Fitting a nanobody to the exposed strands of an endonuclease

How does a protein grip a surface that is partly greasy and partly polar? Our target, an endonuclease, poses that problem with a site where strands bearing hydrophobic side chains lie among loops, a stretch of helix and exposed backbone. Covering the hydrophobic groups is generally favorable, but polar groups taken out of water need new hydrogen-bond partners. The structures and changes in binding that follow are all computed predictions, with nothing measured at the bench.

The target sequence is: MPDFVLIKKDGSKMYLELKGRFTASDRVKMKRIKKCYPTLDIRMVFQMGTNRITKVSKTTYMQWCAKEGILAYDCKGKPAHIPTEWLEELR

The binder is a nanobody, and it starts as: EVQLVESGGGLVQPGRSLTLSCAASGSISGIDLMGWYRQAPGKQRELVAAIILDILNYADSVKGRFTISRDNAKNSIYLQMNSLRPEDTALYYCARLGHVDNFRLYWGQGTQVTVSS

Co-folded model of the target and the binder:
Amino acid sequence: MPDFVLIKKDGSKMYLELKGRFTASDRVKMKRIKKCYPTLDIRMVFQMGTNRITKVSKTTYMQWCAKEGILAYDCKGKPAHIPTEWLEELR
Amino acid sequence: EVQLVESGGGLVQPGRSLTLSCAASGSISGIDLMGWYRQAPGKQRELVAAIILDILNYADSVKGRFTISRDNAKNSIYLQMNSLRPEDTALYYCARLGHVDNFRLYWGQGTQVTVSS
């Protein structure tokens, strides 16, 4: 279940999933969600989006999400927040 | 570790009002997202109202009847519930974004609101 549900201007929902660690299990779950519910507006909010998906991979959490077509935001170690562009969708 | 304690629930007749309070154990002045969610028996937890910075975000079912507010000095958020209906009966949870090291939502244990004749 997504961590936070918000209502966009048009009445549709924005789902936020907050992650400090983005595990292989999480990535499988996200792929399944996008496959089964391609119109679901689910977005990732990472504590440190430049972390790599595995110790040996060069792929970051942000890069993985971009490749998979998942909107994501990197808080860069700051307190959890969402970007201004997403806030404007809620106004 | 942040704790959230809800209060103000109770049994009320339809058409009446209640104010819910959620007290945080620490400062909330740096928290961008806080809100109220509710869960009725056999249903999924749903949004009631949220504050995102200065944006007030309400579920359609409560617009015009419920008002969310925040008081940083008291480390609290509130939910003013007017014109209560039987379908508002639920366990009401306070939620906030976590802090940097945990990076998840924190949830209170909930306060029960029952609207019945």

Numbering runs sequentially along each chain, with no antibody scheme. At the outset, the binder's CDR1 and framework meet target Phe4, Val5 and Ile7. CDR2 spans target Leu6, Ile7, Leu87 and Leu90, and CDR3 covers the region around target Leu18, Gln47 and Ala80. Every edit is to the binder, and each candidate is built from, and compared with, the best design so far.

We begin with Ile55 to Trp, Asn57 to Ile and Asp101 to Tyr, which together are expected to hurt badly. Originally, Ile55 rests against target Leu87, Asn57 hydrogen-bonds to the backbone of target Ile7, and Asp101 grazes target Gln47. The candidate cannot be placed reliably, so its contacts are unknown. One plausible cost is that isoleucine's side chain cannot hydrogen-bond.

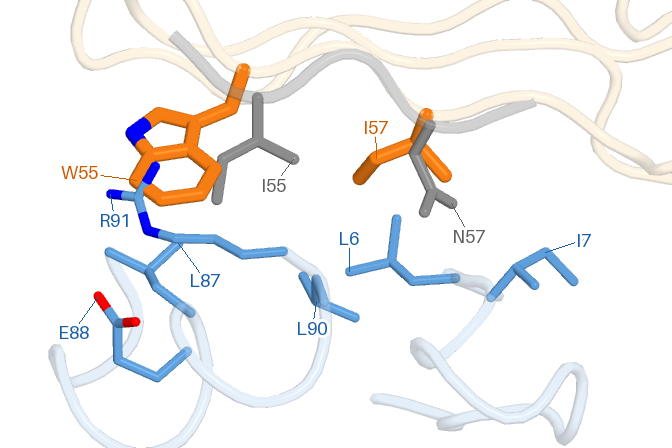
Ile55 to Trp and Asn57 to Ile are overlaid on the earlier pose near target Leu6, Ile7 and Leu87, with old side chains gray, new ones orange and target residues blue. These views use one predicted model apiece and draw its polar contacts as dashes; the description keeps to bonds found in a majority of the models.

Ile31 to Asn with Val100 to Ser is expected to make little difference. Neither residue at CDR1 position 31 holds a steady contact. In CDR3, serine gives up valine's contacts with target Gln47, Gly77 and Lys78 and only brushes Pro79, which suggests that valine's packing is dispensable. We keep the starting design.

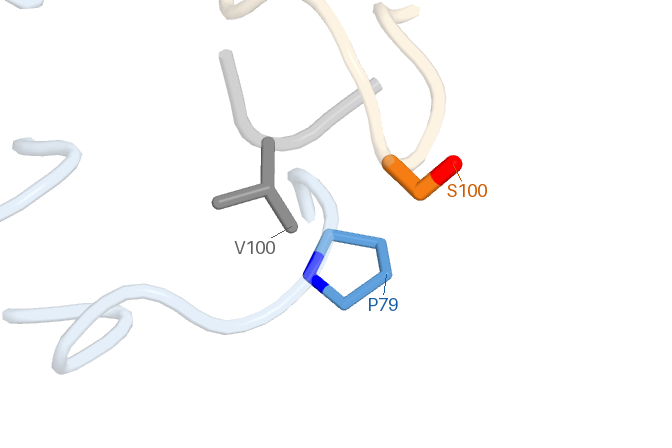
Val100 to Ser appears beside target Pro79, with the old binder overlaid on the new pose.

The next candidate, Asp54 to Ile with Phe103 to Leu, is expected to hurt severely. Asp54 has no stable partner, but Phe103, in CDR3, nestles among target Leu18, Lys19, Val45, Phe46, Gln47, Cys75 and Ala80. No dependable complex emerges, perhaps because leucine cannot fill the space of a broad, flat ring.

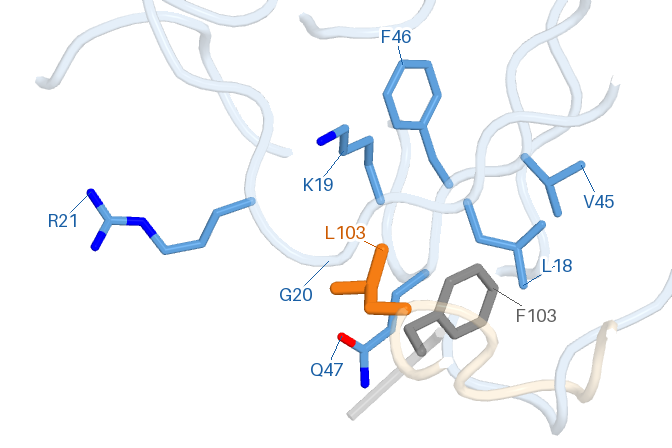
Phe103 to Leu is overlaid on the earlier pose among target Leu18, Val45, Phe46 and Gln47.

Changing Ile52 to Lys and Leu97 to Phe is expected to hurt a great deal. Ile52 lies against target Leu6, Leu87 and Leu90, and Leu97 against target Leu18 and Ala80. The new arrangement is uncertain, but a charge among three leucines could be costly, and the larger ring could crowd position 97.

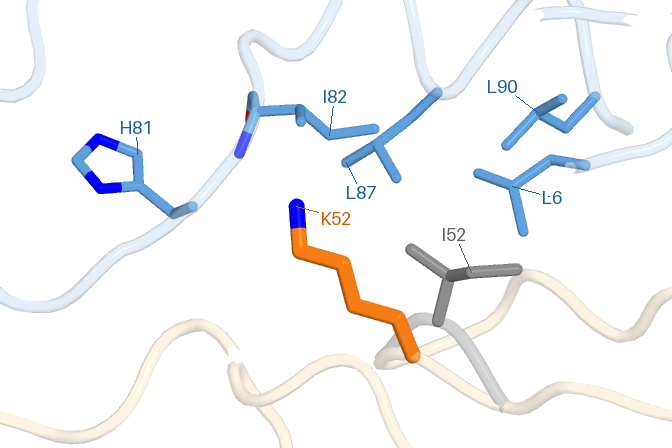
Ile52 to Lys is drawn on the earlier pose with target Leu6, Leu87 and Leu90.

Now take Ile55 to Tyr with Leu105 to Val, a pair expected to help. Tyrosine keeps the contact with target Leu87 and extends to Arg91. Valine, in CDR3, retains target Asp3 and Phe4 and also touches Leu18. Either wider contact could explain the gain, and both edits enter the best design so far.

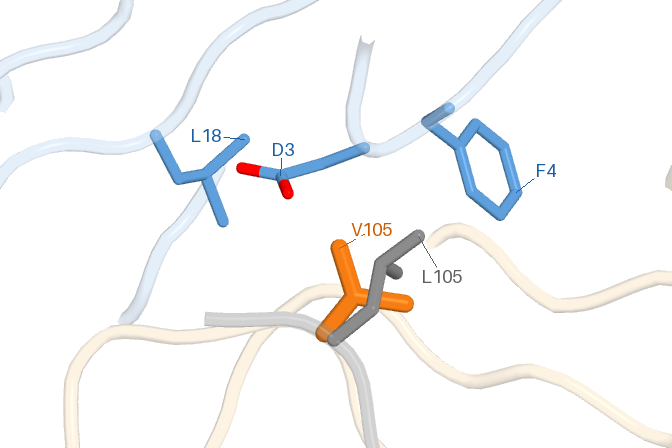
Leu105 to Val is shown with target Asp3, Phe4 and Leu18.

With His99 to Gln and Phe103 to Met, the edits are expected to hurt sharply. Glutamine loses histidine's faint touch on target Pro79 and Ala80. Methionine reaches much of the ring's pocket and adds target Gly20, but loses Phe46 and Cys75. Hydrophobic character alone may be insufficient here without the right shape.

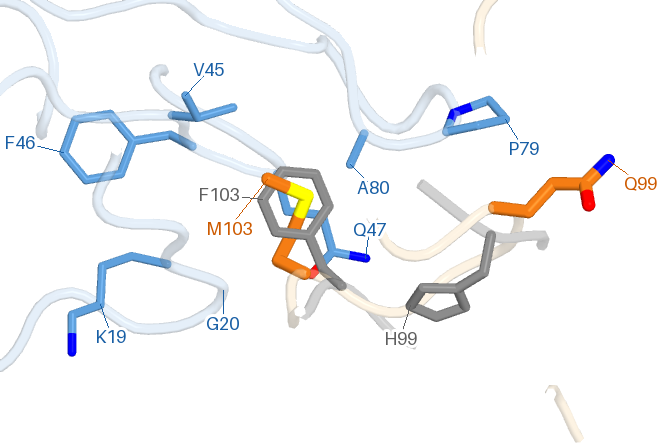
Phe103 to Met and His99 to Gln appear with target Gly20, Val45, Phe46, Pro79 and Ala80.

Ile31 to Asn, this time paired with Leu53 to Arg, is expected to help. Position 31 loses the contact it has by now with target His81. In CDR2, where leucine only skims target Leu87, arginine lies against it and hydrogen-bonds to Thr84. A long chain with a polar tip seems to suit this helix, although its effect is not isolated. Both edits carry forward.

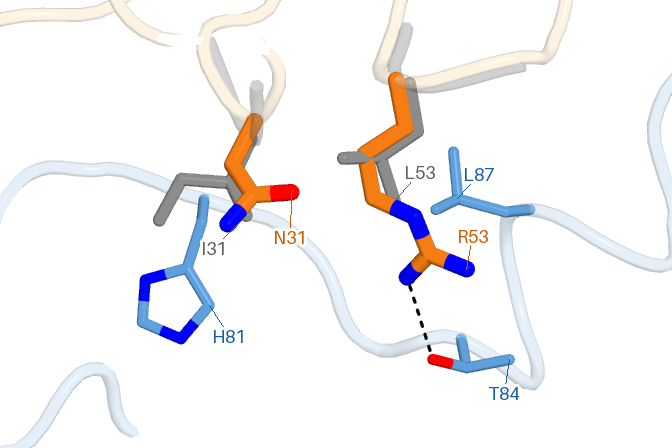
Leu53 to Arg and Ile31 to Asn are shown with target His81, Thr84 and Leu87.

Together, Arg53 to Tyr, Tyr58 to Leu and Val105 to Asn are expected to hurt greatly, and the binder finds no clear position. The edits remove the arginine bonded to target Thr84 and a tyrosine that grazes Ile7. They also put an amide where valine covers target Phe4 and Leu18, probably a poor match for those greasy neighbors.

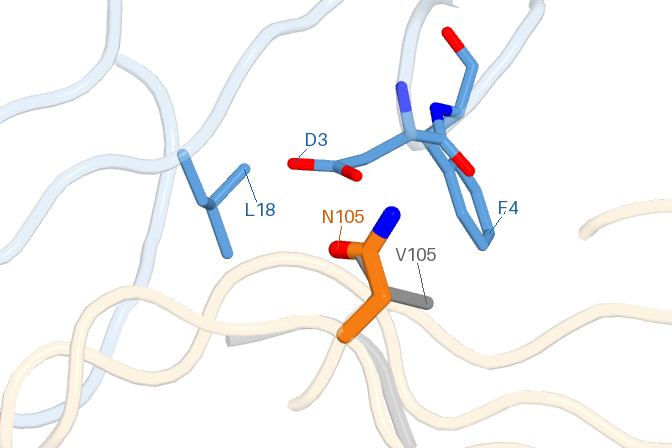
Val105 to Asn is overlaid on the earlier pose beside target Asp3, Phe4 and Leu18.

A candidate carrying Arg53 to Ala, Asn57 to Arg and Val105 to Leu is expected to hurt badly. Its contacts cannot be trusted, but the starting design accommodates Leu105, so suspicion falls on CDR2. Alanine cannot replace the hydrogen bond to target Thr84, and arginine may be too long to copy asparagine's bond to the target Ile7 backbone.

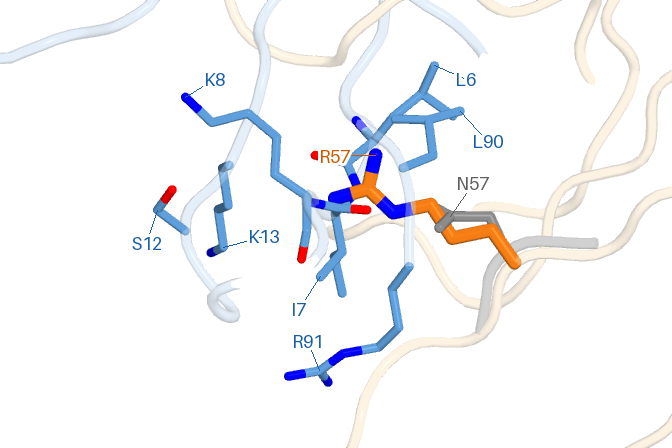
Asn57 to Arg is drawn on the earlier pose near target Leu6, Ile7 and Lys8.

Next come Tyr55 to Ile, Leu97 to Asn and Val105 to Phe, which are expected to help. The restored Ile55 meets target Leu90 in place of tyrosine's Leu87 and Glu88. Asn97 keeps target Ala80 but releases Phe4 and Leu18, while Phe105 covers both and trades valine's Asp3 contact for Leu16. Possibly the smaller residue at 97 makes room for a ring on this hydrophobic patch.

Elsewhere, binder Ile52 gains target Leu6, binder Trp107 gains target Asp3, and the binder's Tyr58 backbone bonds to target Arg91. Hydrogen bonds from binder Arg53 to target Thr84 and from binder Gly98 to target Ala80 are lost. All three edits are kept.

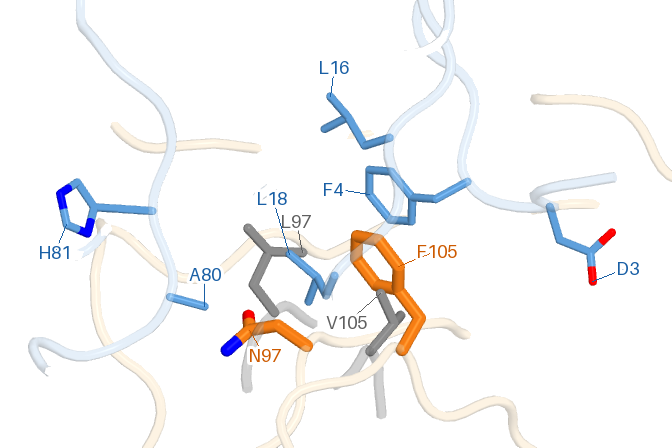
Val105 to Phe and Leu97 to Asn appear with target Phe4, Leu16, Leu18 and Ala80.

Within CDR3, the combination of His99 to Ile, Val100 to Ser and Asp101 to Gly is expected to help. Position 99 has no steady partner before or after, position 100 keeps its backbone hydrogen bond to target Gln47, and Gly101 just brushes that residue. These contacts do little to explain the gain, though binder Arg53 does recover its bond to target Thr84. This becomes the best design so far.

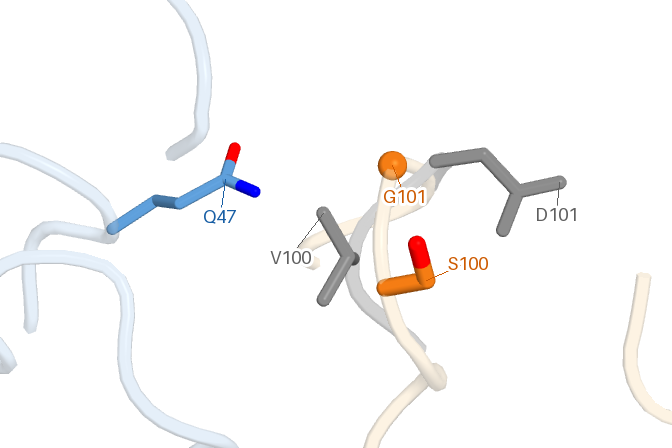
Val100 to Ser and Asp101 to Gly are shown beside target Gln47.

Asn31 to Asp, Tyr58 to Phe and Phe103 to Arg are expected to hurt severely. Position 31 loosens its renewed contact with target His81, and position 58 stays marginal. Arg103 holds none of the ring's contacts, plausibly because a charge is unwelcome in that largely hydrophobic pocket. The binder shifts, gaining some contacts and losing others, including a salt bridge from its Asp60 to target Arg91.

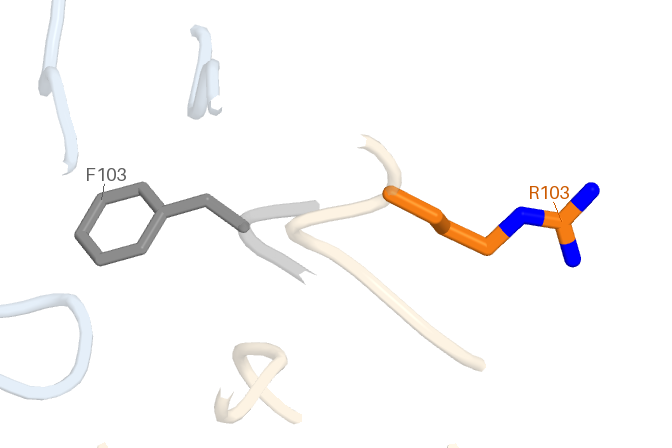
Phe103 to Arg is shown with the old binder overlaid on the new pose.

Consider Asn57 to Met with Phe105 to Tyr, which is expected to hurt a great deal. No reliable complex is available, so we reason from the old contacts. Methionine lacks an amide to offer the target Ile7 backbone, and tyrosine may bury a hydroxyl among target Phe4, Leu16 and Leu18.

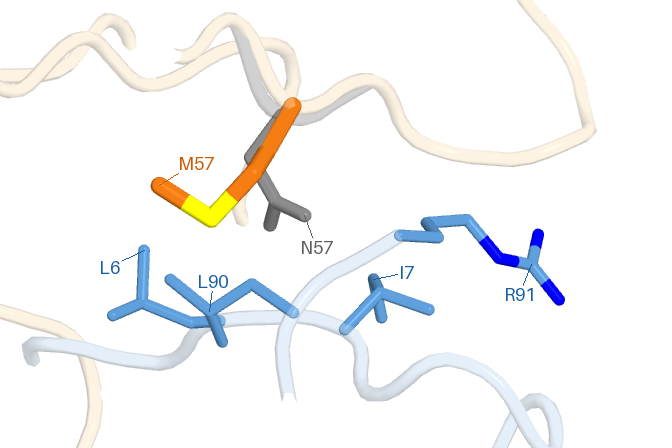
Asn57 to Met is overlaid on the earlier pose near target Leu6, Ile7 and Leu90.

Editing Phe103 to Leu, Arg104 to Met and Phe105 to Met is expected to hurt greatly, and leaves the placement unresolved. Arg104 hardly meets target Leu18, whereas both rings press against it and its neighbors. Losing the two aromatic surfaces is the likelier cause.

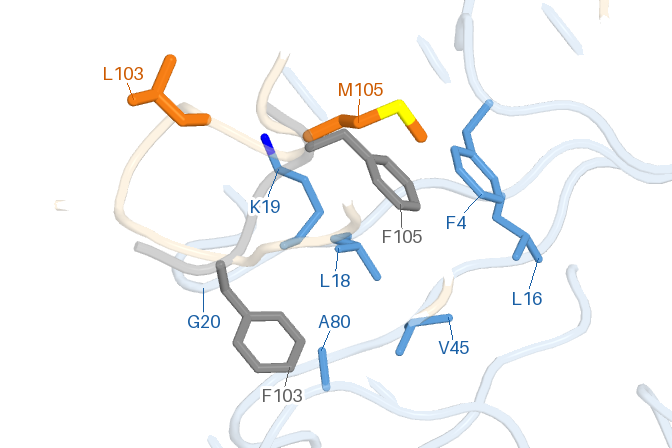
Phe103 to Leu and Phe105 to Met are drawn on the earlier pose with target Phe4, Leu16, Leu18 and Val45.

The pairing of Tyr58 to Phe with Ala95 to Met is expected to hurt badly. Tyr58 only skims target Ile7 and Arg91, while Ala95 sits against target Phe4. The new contacts are unknown, but methionine may be too large where a methyl group already reaches the target.

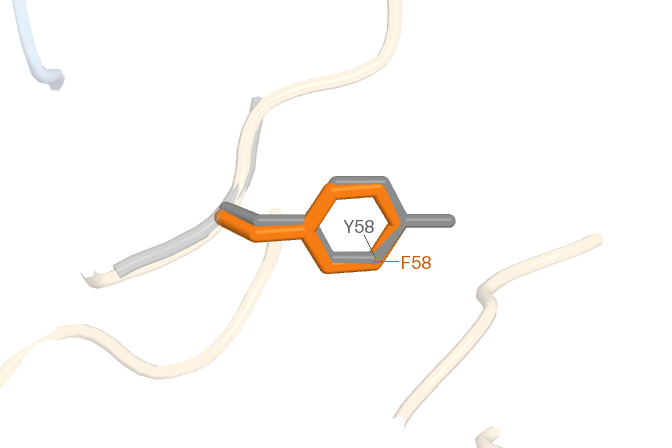
Tyr58 to Phe is overlaid on the earlier pose.

Asn57 to Val and Asn97 to Thr are jointly expected to hurt severely, with no convincing fit. Valine is close to asparagine in size, yet its side chain cannot bond to the target Ile7 backbone. Threonine adds branching where Asn97 meets target Ala80, and may share the blame.

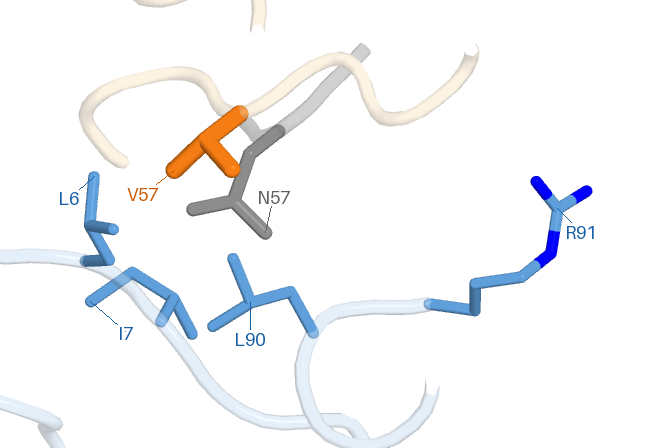
Asn57 to Val appears with target Leu6, Ile7, Leu90 and Arg91.

Changing Ser100 to His and Phe105 to His is expected to hurt sharply, and the binder's position is again uncertain. Ser100 bonds to target Gln47 through its backbone, which histidine could in principle preserve. The more probable trouble is a smaller, polar ring facing target Phe4, Leu16 and Leu18.

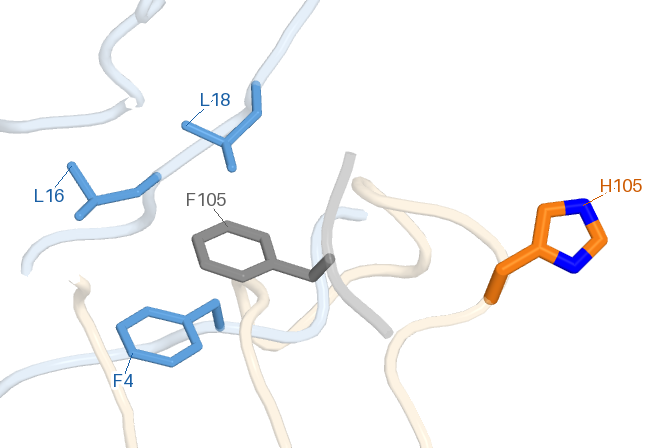
Phe105 to His is drawn on the earlier pose with target Phe4, Leu16 and Leu18.

The best design overall is therefore the candidate that introduces Ile99, Ser100 and Gly101, while inheriting Asn31, Arg53, Asn97 and Phe105. Its interface is modelled with confidence, and it is predicted to bind far better than the start.

Its sequence is: EVQLVESGGGLVQPGRSLTLSCAASGSISGNDLMGWYRQAPGKQRELVAAIIRDILNYADSVKGRFTISRDNAKNSIYLQMNSLRPEDTALYYCARNGISGNFRFYWGQGTQVTVSS

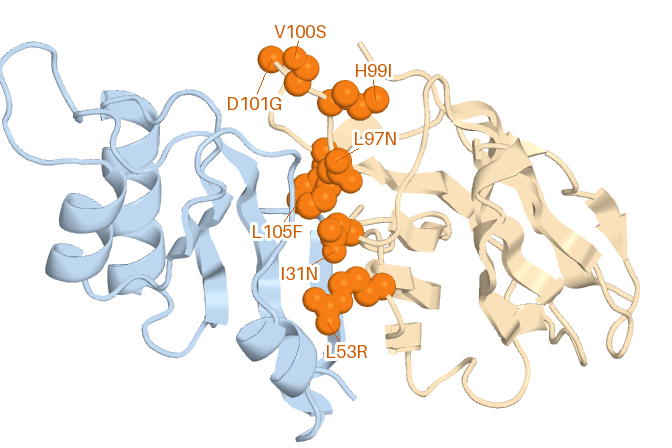
The whole final complex shows the target in pale blue and the binder in pale orange, with side chains that differ from the start as orange spheres.

So what does this target want? The predictions favor two phenylalanines in the binder's CDR3, with Phe103 in the pocket around target Leu18, Val45, Phe46 and Cys75, and Phe105 over target Phe4, Leu16 and Leu18. They favor polar partners for the target's backbone, especially Asn57 at target Ile7, alongside framework Tyr37 at target Val5. Hydrophobic Ile52 and Ile55 cover the target's leucines, Arg53 reaches target Thr84, and Asp60 pairs with target Arg91. Position 100 can bond to target Gln47 through its backbone as either valine or serine.

The predictions argue against replacing Phe103 or Asn57, placing polar groups at 105, putting a charge at 52 or adding bulk at 95. Because every candidate combines edits, these preferences remain inferences, best supported at positions 57 and 103, where several different replacements all accompany large predicted losses.